Substitutions in a nanobody against a Haemophilus parahaemolyticus DNA-binding protein

The target, a DNA-binding protein from Haemophilus parahaemolyticus: MKKWLVTFLLFFSVSALGLESKIISENEVSAYLYHDVTVCGLVKQVKSTAKATYFNLGGIYPNQKVTFLIWAENRLPFLNKFGNLNMLQNKYLCAKGYVSEYKGKPQIVLTATDLLRFTK

The starting nanobody, numbered sequentially along its chain: EVQLVESGGGLVQPGGSLRLSCAASGRTSSLSIVGWFRQAPGQEREFVALIYLNSGITDYSDSAKGRFTISRDNAKNTVYLQMNSLKPEDTGVYFCAAVSTDRPDQAYWGQGTQVTVSS

All structures and outcomes here were computed rather than measured, so real binding may differ.

The first round tested D105P in the binder's CDR3, and it was predicted to impair binding. Asp105 had hydrogen-bonded to the target's Asn84 and Asn86, and its backbone had paired with that of target Leu85. With proline, the nanobody took a different pose, in which residue 105 lay against target Phe11 and Ser13. Proline has neither a polar side chain nor a backbone NH, which probably made the original arrangement hard to keep.

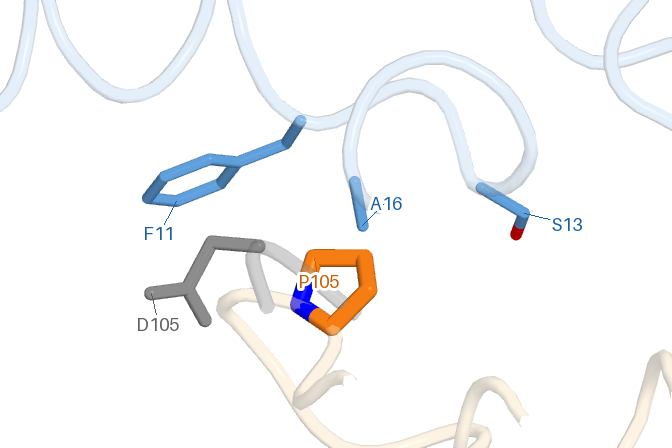
D105P near target Phe11, Ser13 and Ala16, with the old binder laid onto the new pose; the old side chain is gray, the new one orange and the target's residues blue. These views use one predicted model apiece and draw its polar contacts as dashes; the discussion ignores those that don't recur across predictions.

D105H, also made on the starting design, came out about level in the prediction. Histidine gave up the hydrogen bonds to the target's asparagines, but still rested on Asn86 and kept the backbone bond to Leu85. This suggested that the main chain mattered more here than the carboxylate.

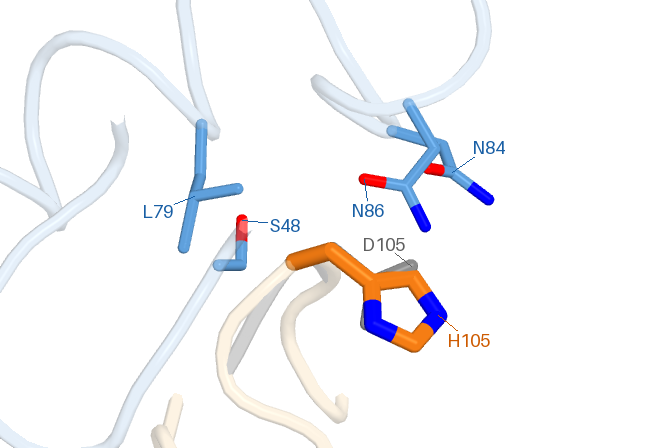
D105H with target Ser48, Leu79, Asn84 and Asn86.

Combining V34L in CDR1 with P104W in CDR3 left the score essentially unchanged. Val34 had only grazed target Leu76, and leucine made no lasting contact. Pro104 had lain on target Ser48 and Thr49, with a backbone hydrogen bond to Arg75; tryptophan covered all of these and Ala50, but without that bond. Binder Leu50 reached target Leu76, while binder Val99 and Thr101 lost touch with Leu79 and Ala50, respectively. The gains and losses may have cancelled.

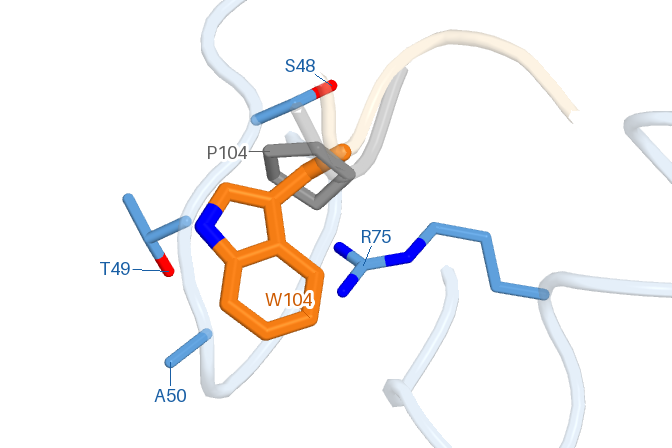
P104W with target Ser48, Thr49, Ala50 and Arg75.

The next round paired V99E and Q106I, both in CDR3, for a predicted gain. Val99 had sat against the target's Leu76 and Leu79. Glutamate kept the Leu79 contact, lay alongside Arg75 and formed a salt bridge with it. Ile106 touched target Asn84 as glutamine had, binder Asp105 also settled against Asn84, and binder Ile33 left Leu76. The new charge pair was the likeliest source of the gain, though neither substitution was tested alone. Both were carried forward in the best design so far.

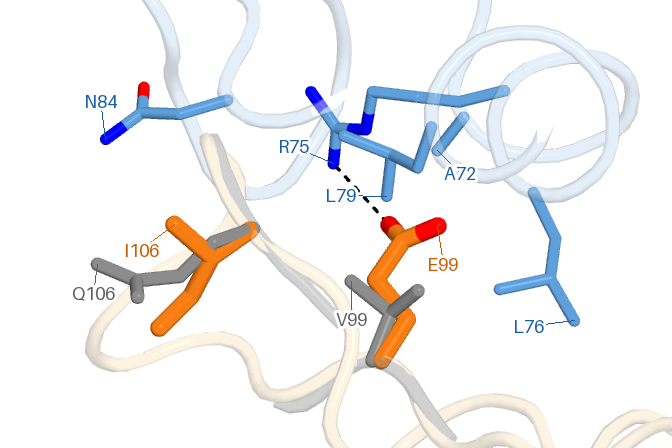
V99E and Q106I with target Ala72, Arg75, Leu76, Leu79 and Asn84.

A97P, at the base of CDR3, was inferior by the score. Both alanine and proline touched target Leu76, so the contacts did not explain the loss. Proline may have disturbed the strand leading into the loop.

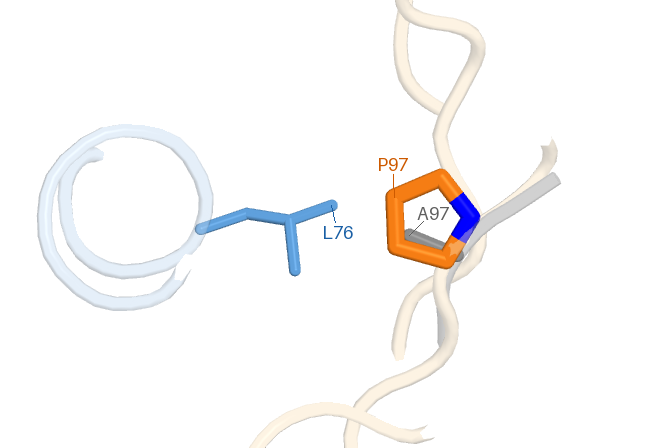
A97P beside target Leu76.

A97I brought a large predicted loss. Where alanine's methyl group had met target Leu76, isoleucine offered more hydrophobic surface, yet the model could no longer place the binder with confidence. There may have been no room for a larger side chain.

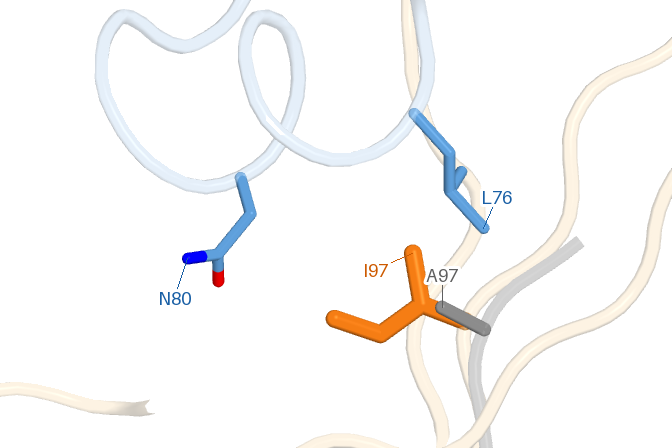
A97I with target Leu76 and Asn80.

A97L likewise came out far behind in the prediction, with no reliable pose. Leucine branches farther from the backbone than isoleucine, so their shared result pointed to size more than shape. Alanine seemed to be about all that fitted against target Leu76.

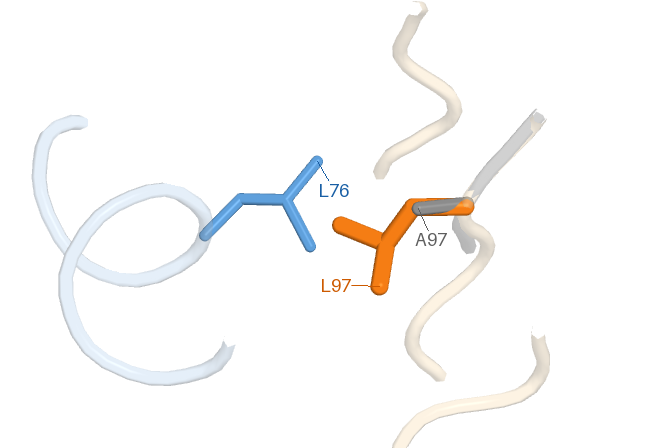
A97L near target Leu76, with the variant laid onto the earlier design's pose.

Y52E in CDR2, together with E99I, was predicted to impair binding. Tyr52 had leaned on target Glu73 and hydrogen-bonded to its backbone; glutamate kept no stable contact, perhaps because the like charges repelled. Ile99 could not form the salt bridge to target Arg75 and, in an altered pose, met Leu76, Pro77 and Asn80. Either substitution could have caused the loss.

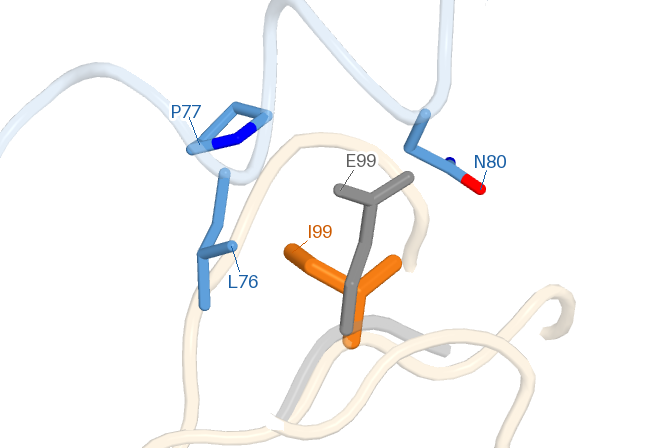
E99I with target Leu76, Pro77 and Asn80, with the old binder laid onto the new pose.

D105P with A107D, both in CDR3, was far inferior by the score and gave no trustworthy complex. Proline again removed the groups that had bonded to the target's Asn84, Leu85 and Asn86. Aspartate put a charge where Ala107 had touched the hydrophobic target residue Leu79, which may have added to the cost.

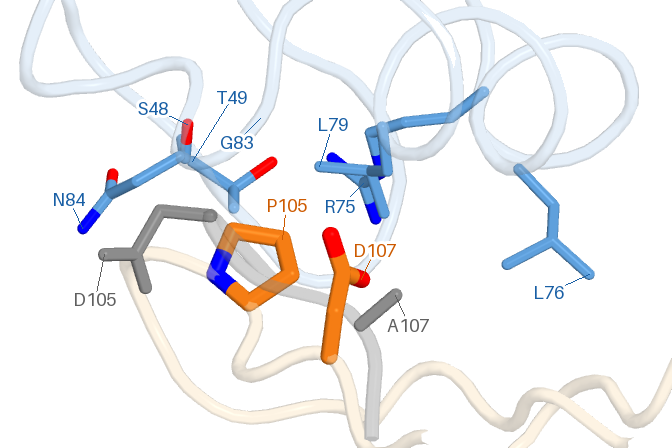
D105P and A107D near target Ser48, Arg75, Leu79 and Asn84, with the variant laid onto the earlier design's pose.

D105V alone was predicted to impair binding greatly. Valine still lay against target Asn84 and Asn86, but the hydrogen bonds to them were gone, as was the backbone bond to Leu85. The tolerated histidine had kept that backbone bond, whereas proline and valine lost it. Valine's branching close to the main chain may have disfavored the loop's shape.

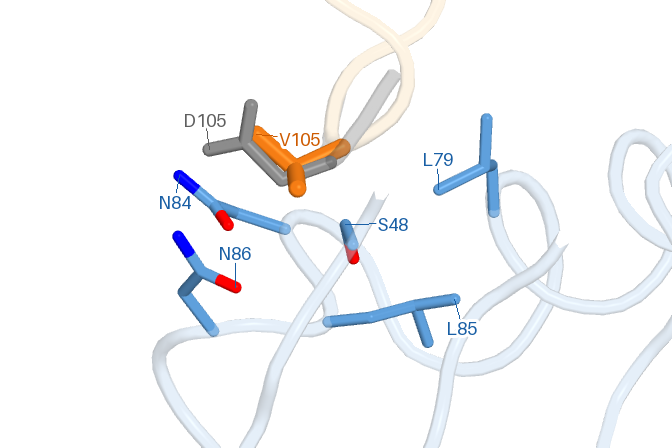
D105V with target Ser48, Leu79, Asn84, Leu85 and Asn86.

A round combining Y52N, P104L and A107Y produced a large predicted loss, and the binder's placement became uncertain. Asparagine shortened the side chain that had reached target Glu73, leucine replaced the rigid proline over target Ser48 and Thr49, and tyrosine added bulk beside target Leu79. Their separate effects could not be told apart.

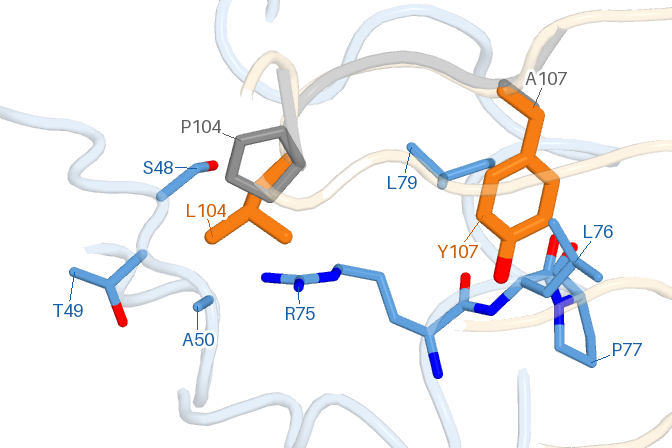
P104L and A107Y near target Ser48, Thr49, Arg75, Leu76 and Leu79, with the variant laid onto the earlier design's pose.

A98V in CDR3 came out behind in the prediction. Alanine and valine each only brushed target Leu76, so the cause was not evident at the interface and may have lain in the nanobody's own packing.

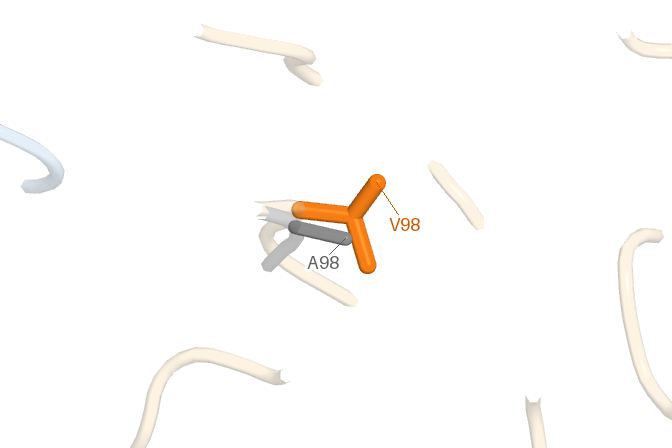
A98V, with no target residue close enough to be drawn.

Y52R was superior by the score and became the best design so far. Arginine stayed against target Glu73 but lacked tyrosine's hydrogen bond to that residue's backbone. A positive charge near the glutamate plausibly helped, although no salt bridge appeared.

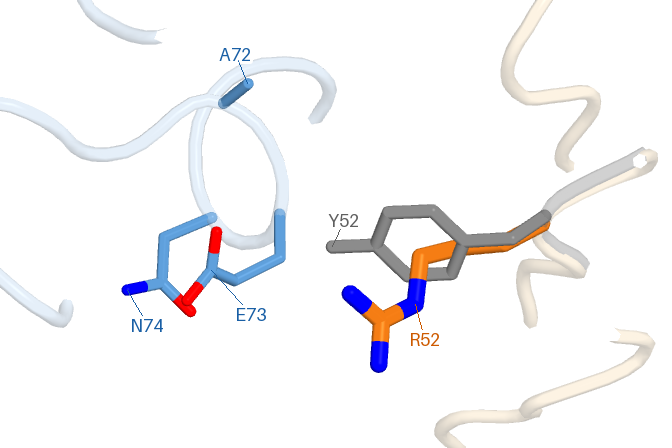
Y52R with target Ala72, Glu73 and Asn74.

Together, I33V in CDR1, I57A in CDR2 and A107P in CDR3 were predicted to improve binding, and all were carried forward. Val33 touched target Glu73 and Leu76, as Ile33 had in the preceding design, and residue 57 had no lasting target contact either way. Pro107 kept alanine's contact with target Leu79 and added Leu76, fitting a compact nonpolar ring against the leucines.

The neighbors shifted too. Binder Arg52 gained hydrogen bonds to target Asn74 and the Glu73 backbone, and binder Asp105 exchanged its bond to Asn84 for one to Ser48. Binder Glu99 left Leu79, and binder Pro104 lost its backbone bond to Arg75. No single substitution could be credited.

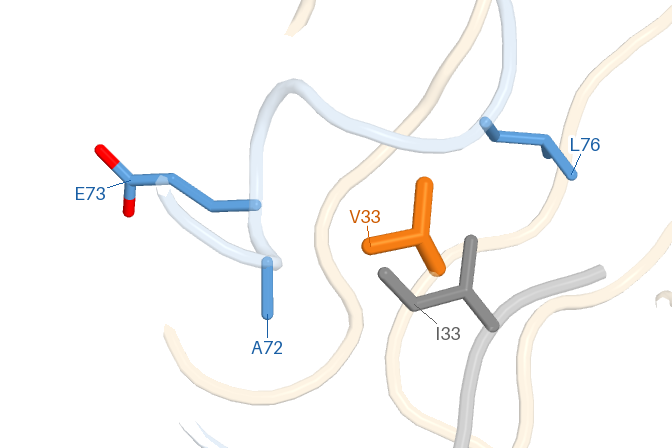
I33V with target Ala72, Glu73 and Leu76.

L50I and R52K, both in CDR2, gave a predicted loss. Isoleucine touched target Pro77 as leucine had. Lysine kept the positive charge and the contact with target Glu73, but not the hydrogen bonds to Asn74 and the Glu73 backbone. Arginine's broad guanidinium group may therefore have offered more than charge, though L50I could also have contributed.

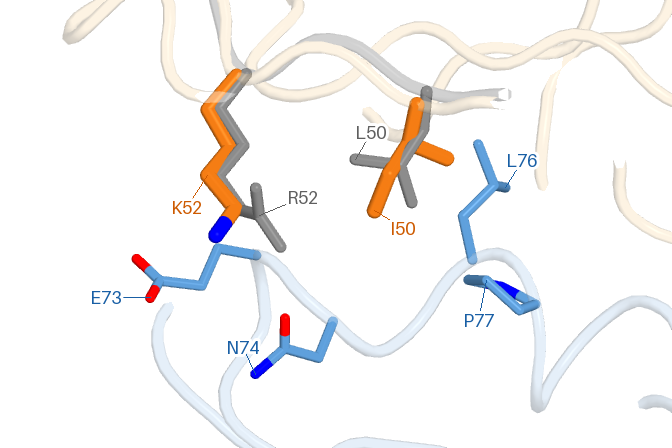
R52K and L50I with target Glu73, Asn74, Leu76 and Pro77.

The combination of V34L, R52L and E99R fell far behind in the prediction and yielded no dependable pose. Leucine at 52 could not supply arginine's hydrogen bonds, and arginine at 99 put a like charge in place of the salt-bridge partner of target Arg75. These seemed likelier causes than V34L, on the fringe of target Leu76, which had earlier been part of a neutral pair.

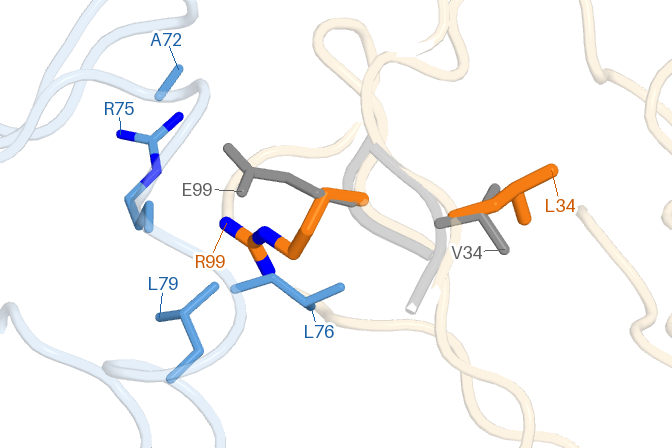
E99R and V34L near target Ala72, Arg75, Leu76 and Leu79, with the variant laid onto the earlier design's pose.

G35L in CDR1 was far inferior by the score, and the model found no convincing complex. Gly35 had made only glancing contact with target Leu76. Its lack of a side chain may have left space needed by that leucine or by the binder's own residues.

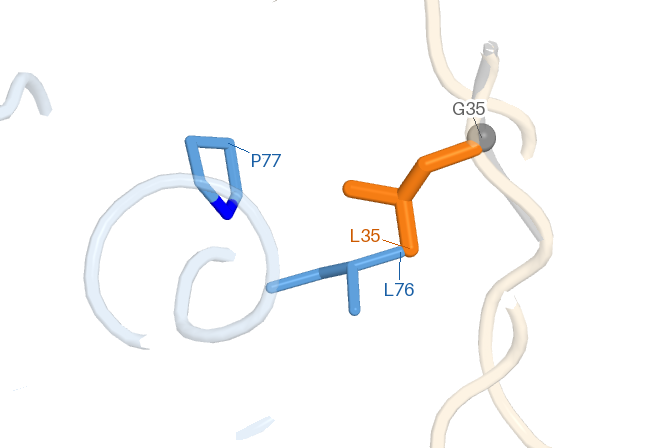
G35L near target Leu76 and Pro77, with the variant laid onto the earlier design's pose.

G35L with D59E in CDR2 and T101L in CDR3 was also a large predicted loss, again without a reliable pose. Asp59 had skimmed target Asn74, and Thr101 had rested on target Ala50. Since G35L alone had given a similar result, little could be learned about the longer side chains at these positions.

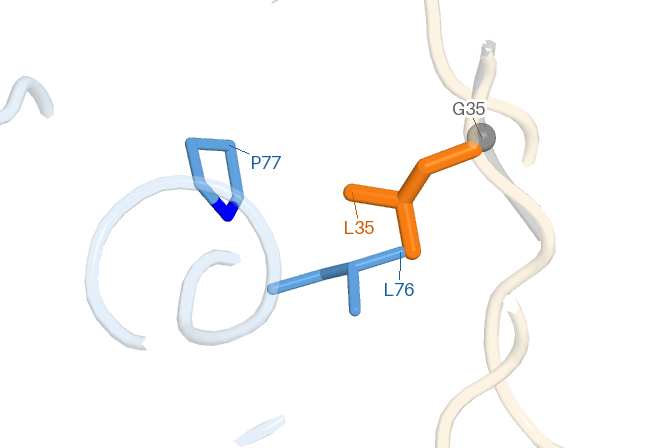
G35L, made with D59E and T101L, near target Leu76 and Pro77, with the variant laid onto the earlier design's pose.

R52L, A97F and D105E together were predicted to impair binding severely, leaving the pose unresolved. Leucine removed the groups that had bonded to target Glu73 and Asn74, and glutamate lengthened the side chain that had bonded to target Ser48 and Asn86. Given the earlier results at binder position 97, phenylalanine's bulk beside target Leu76 might have been enough by itself.

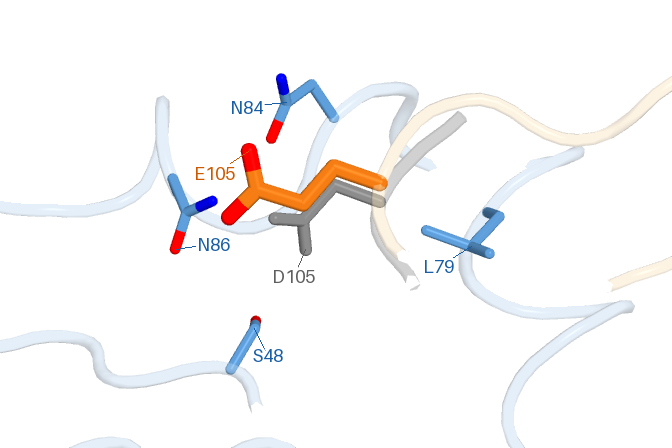
D105E near target Ser48, Leu79, Asn84 and Asn86, with the variant laid onto the earlier design's pose.

The best design overall carried I33V, Y52R, I57A, V99E, Q106I and A107P. It came out far ahead of the starting nanobody in the prediction, with a confidently modelled interface.

Its sequence: EVQLVESGGGLVQPGGSLRLSCAASGRTSSLSVVGWFRQAPGQEREFVALIRLNSGATDYSDSAKGRFTISRDNAKNTVYLQMNSLKPEDTGVYFCAAESTDRPDIPYWGQGTQVTVSS

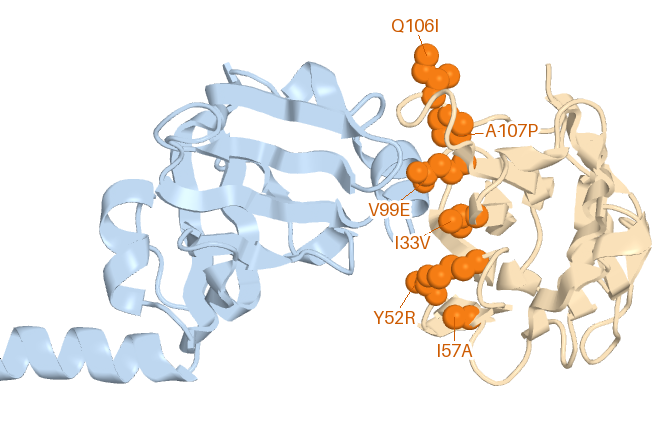
The whole final complex, with the target pale blue, the binder pale orange and the side chains that differ from the start as orange spheres.

Against this target, the predictions favored a close nonpolar fit around its Leu76, Pro77 and Leu79, supplied by binder Val33, Phe37, Phe47, Leu50, Ala97 and Pro107. Binder Gly35, Ala97 and Ala98 were best left small. The nanobody's framework also held target Asn80, through hydrogen bonds from Arg45 and packing by Phe37 and Trp109, though no substitution tested these residues.

Around that patch, the predictions favored matched polar partners: arginine at binder position 52 for target Glu73 and Asn74, glutamate at 99 for target Arg75, and aspartate at 105 for target Ser48 and Asn86, with histidine tolerated there in the starting design. Binder Thr101 and Pro104 covered the target's Ser48 to Ala50. The predictions argued against added bulk at binder positions 35, 97 and 98, against proline or valine at 105 and, less directly, against like charges facing the target's Glu73 and Arg75.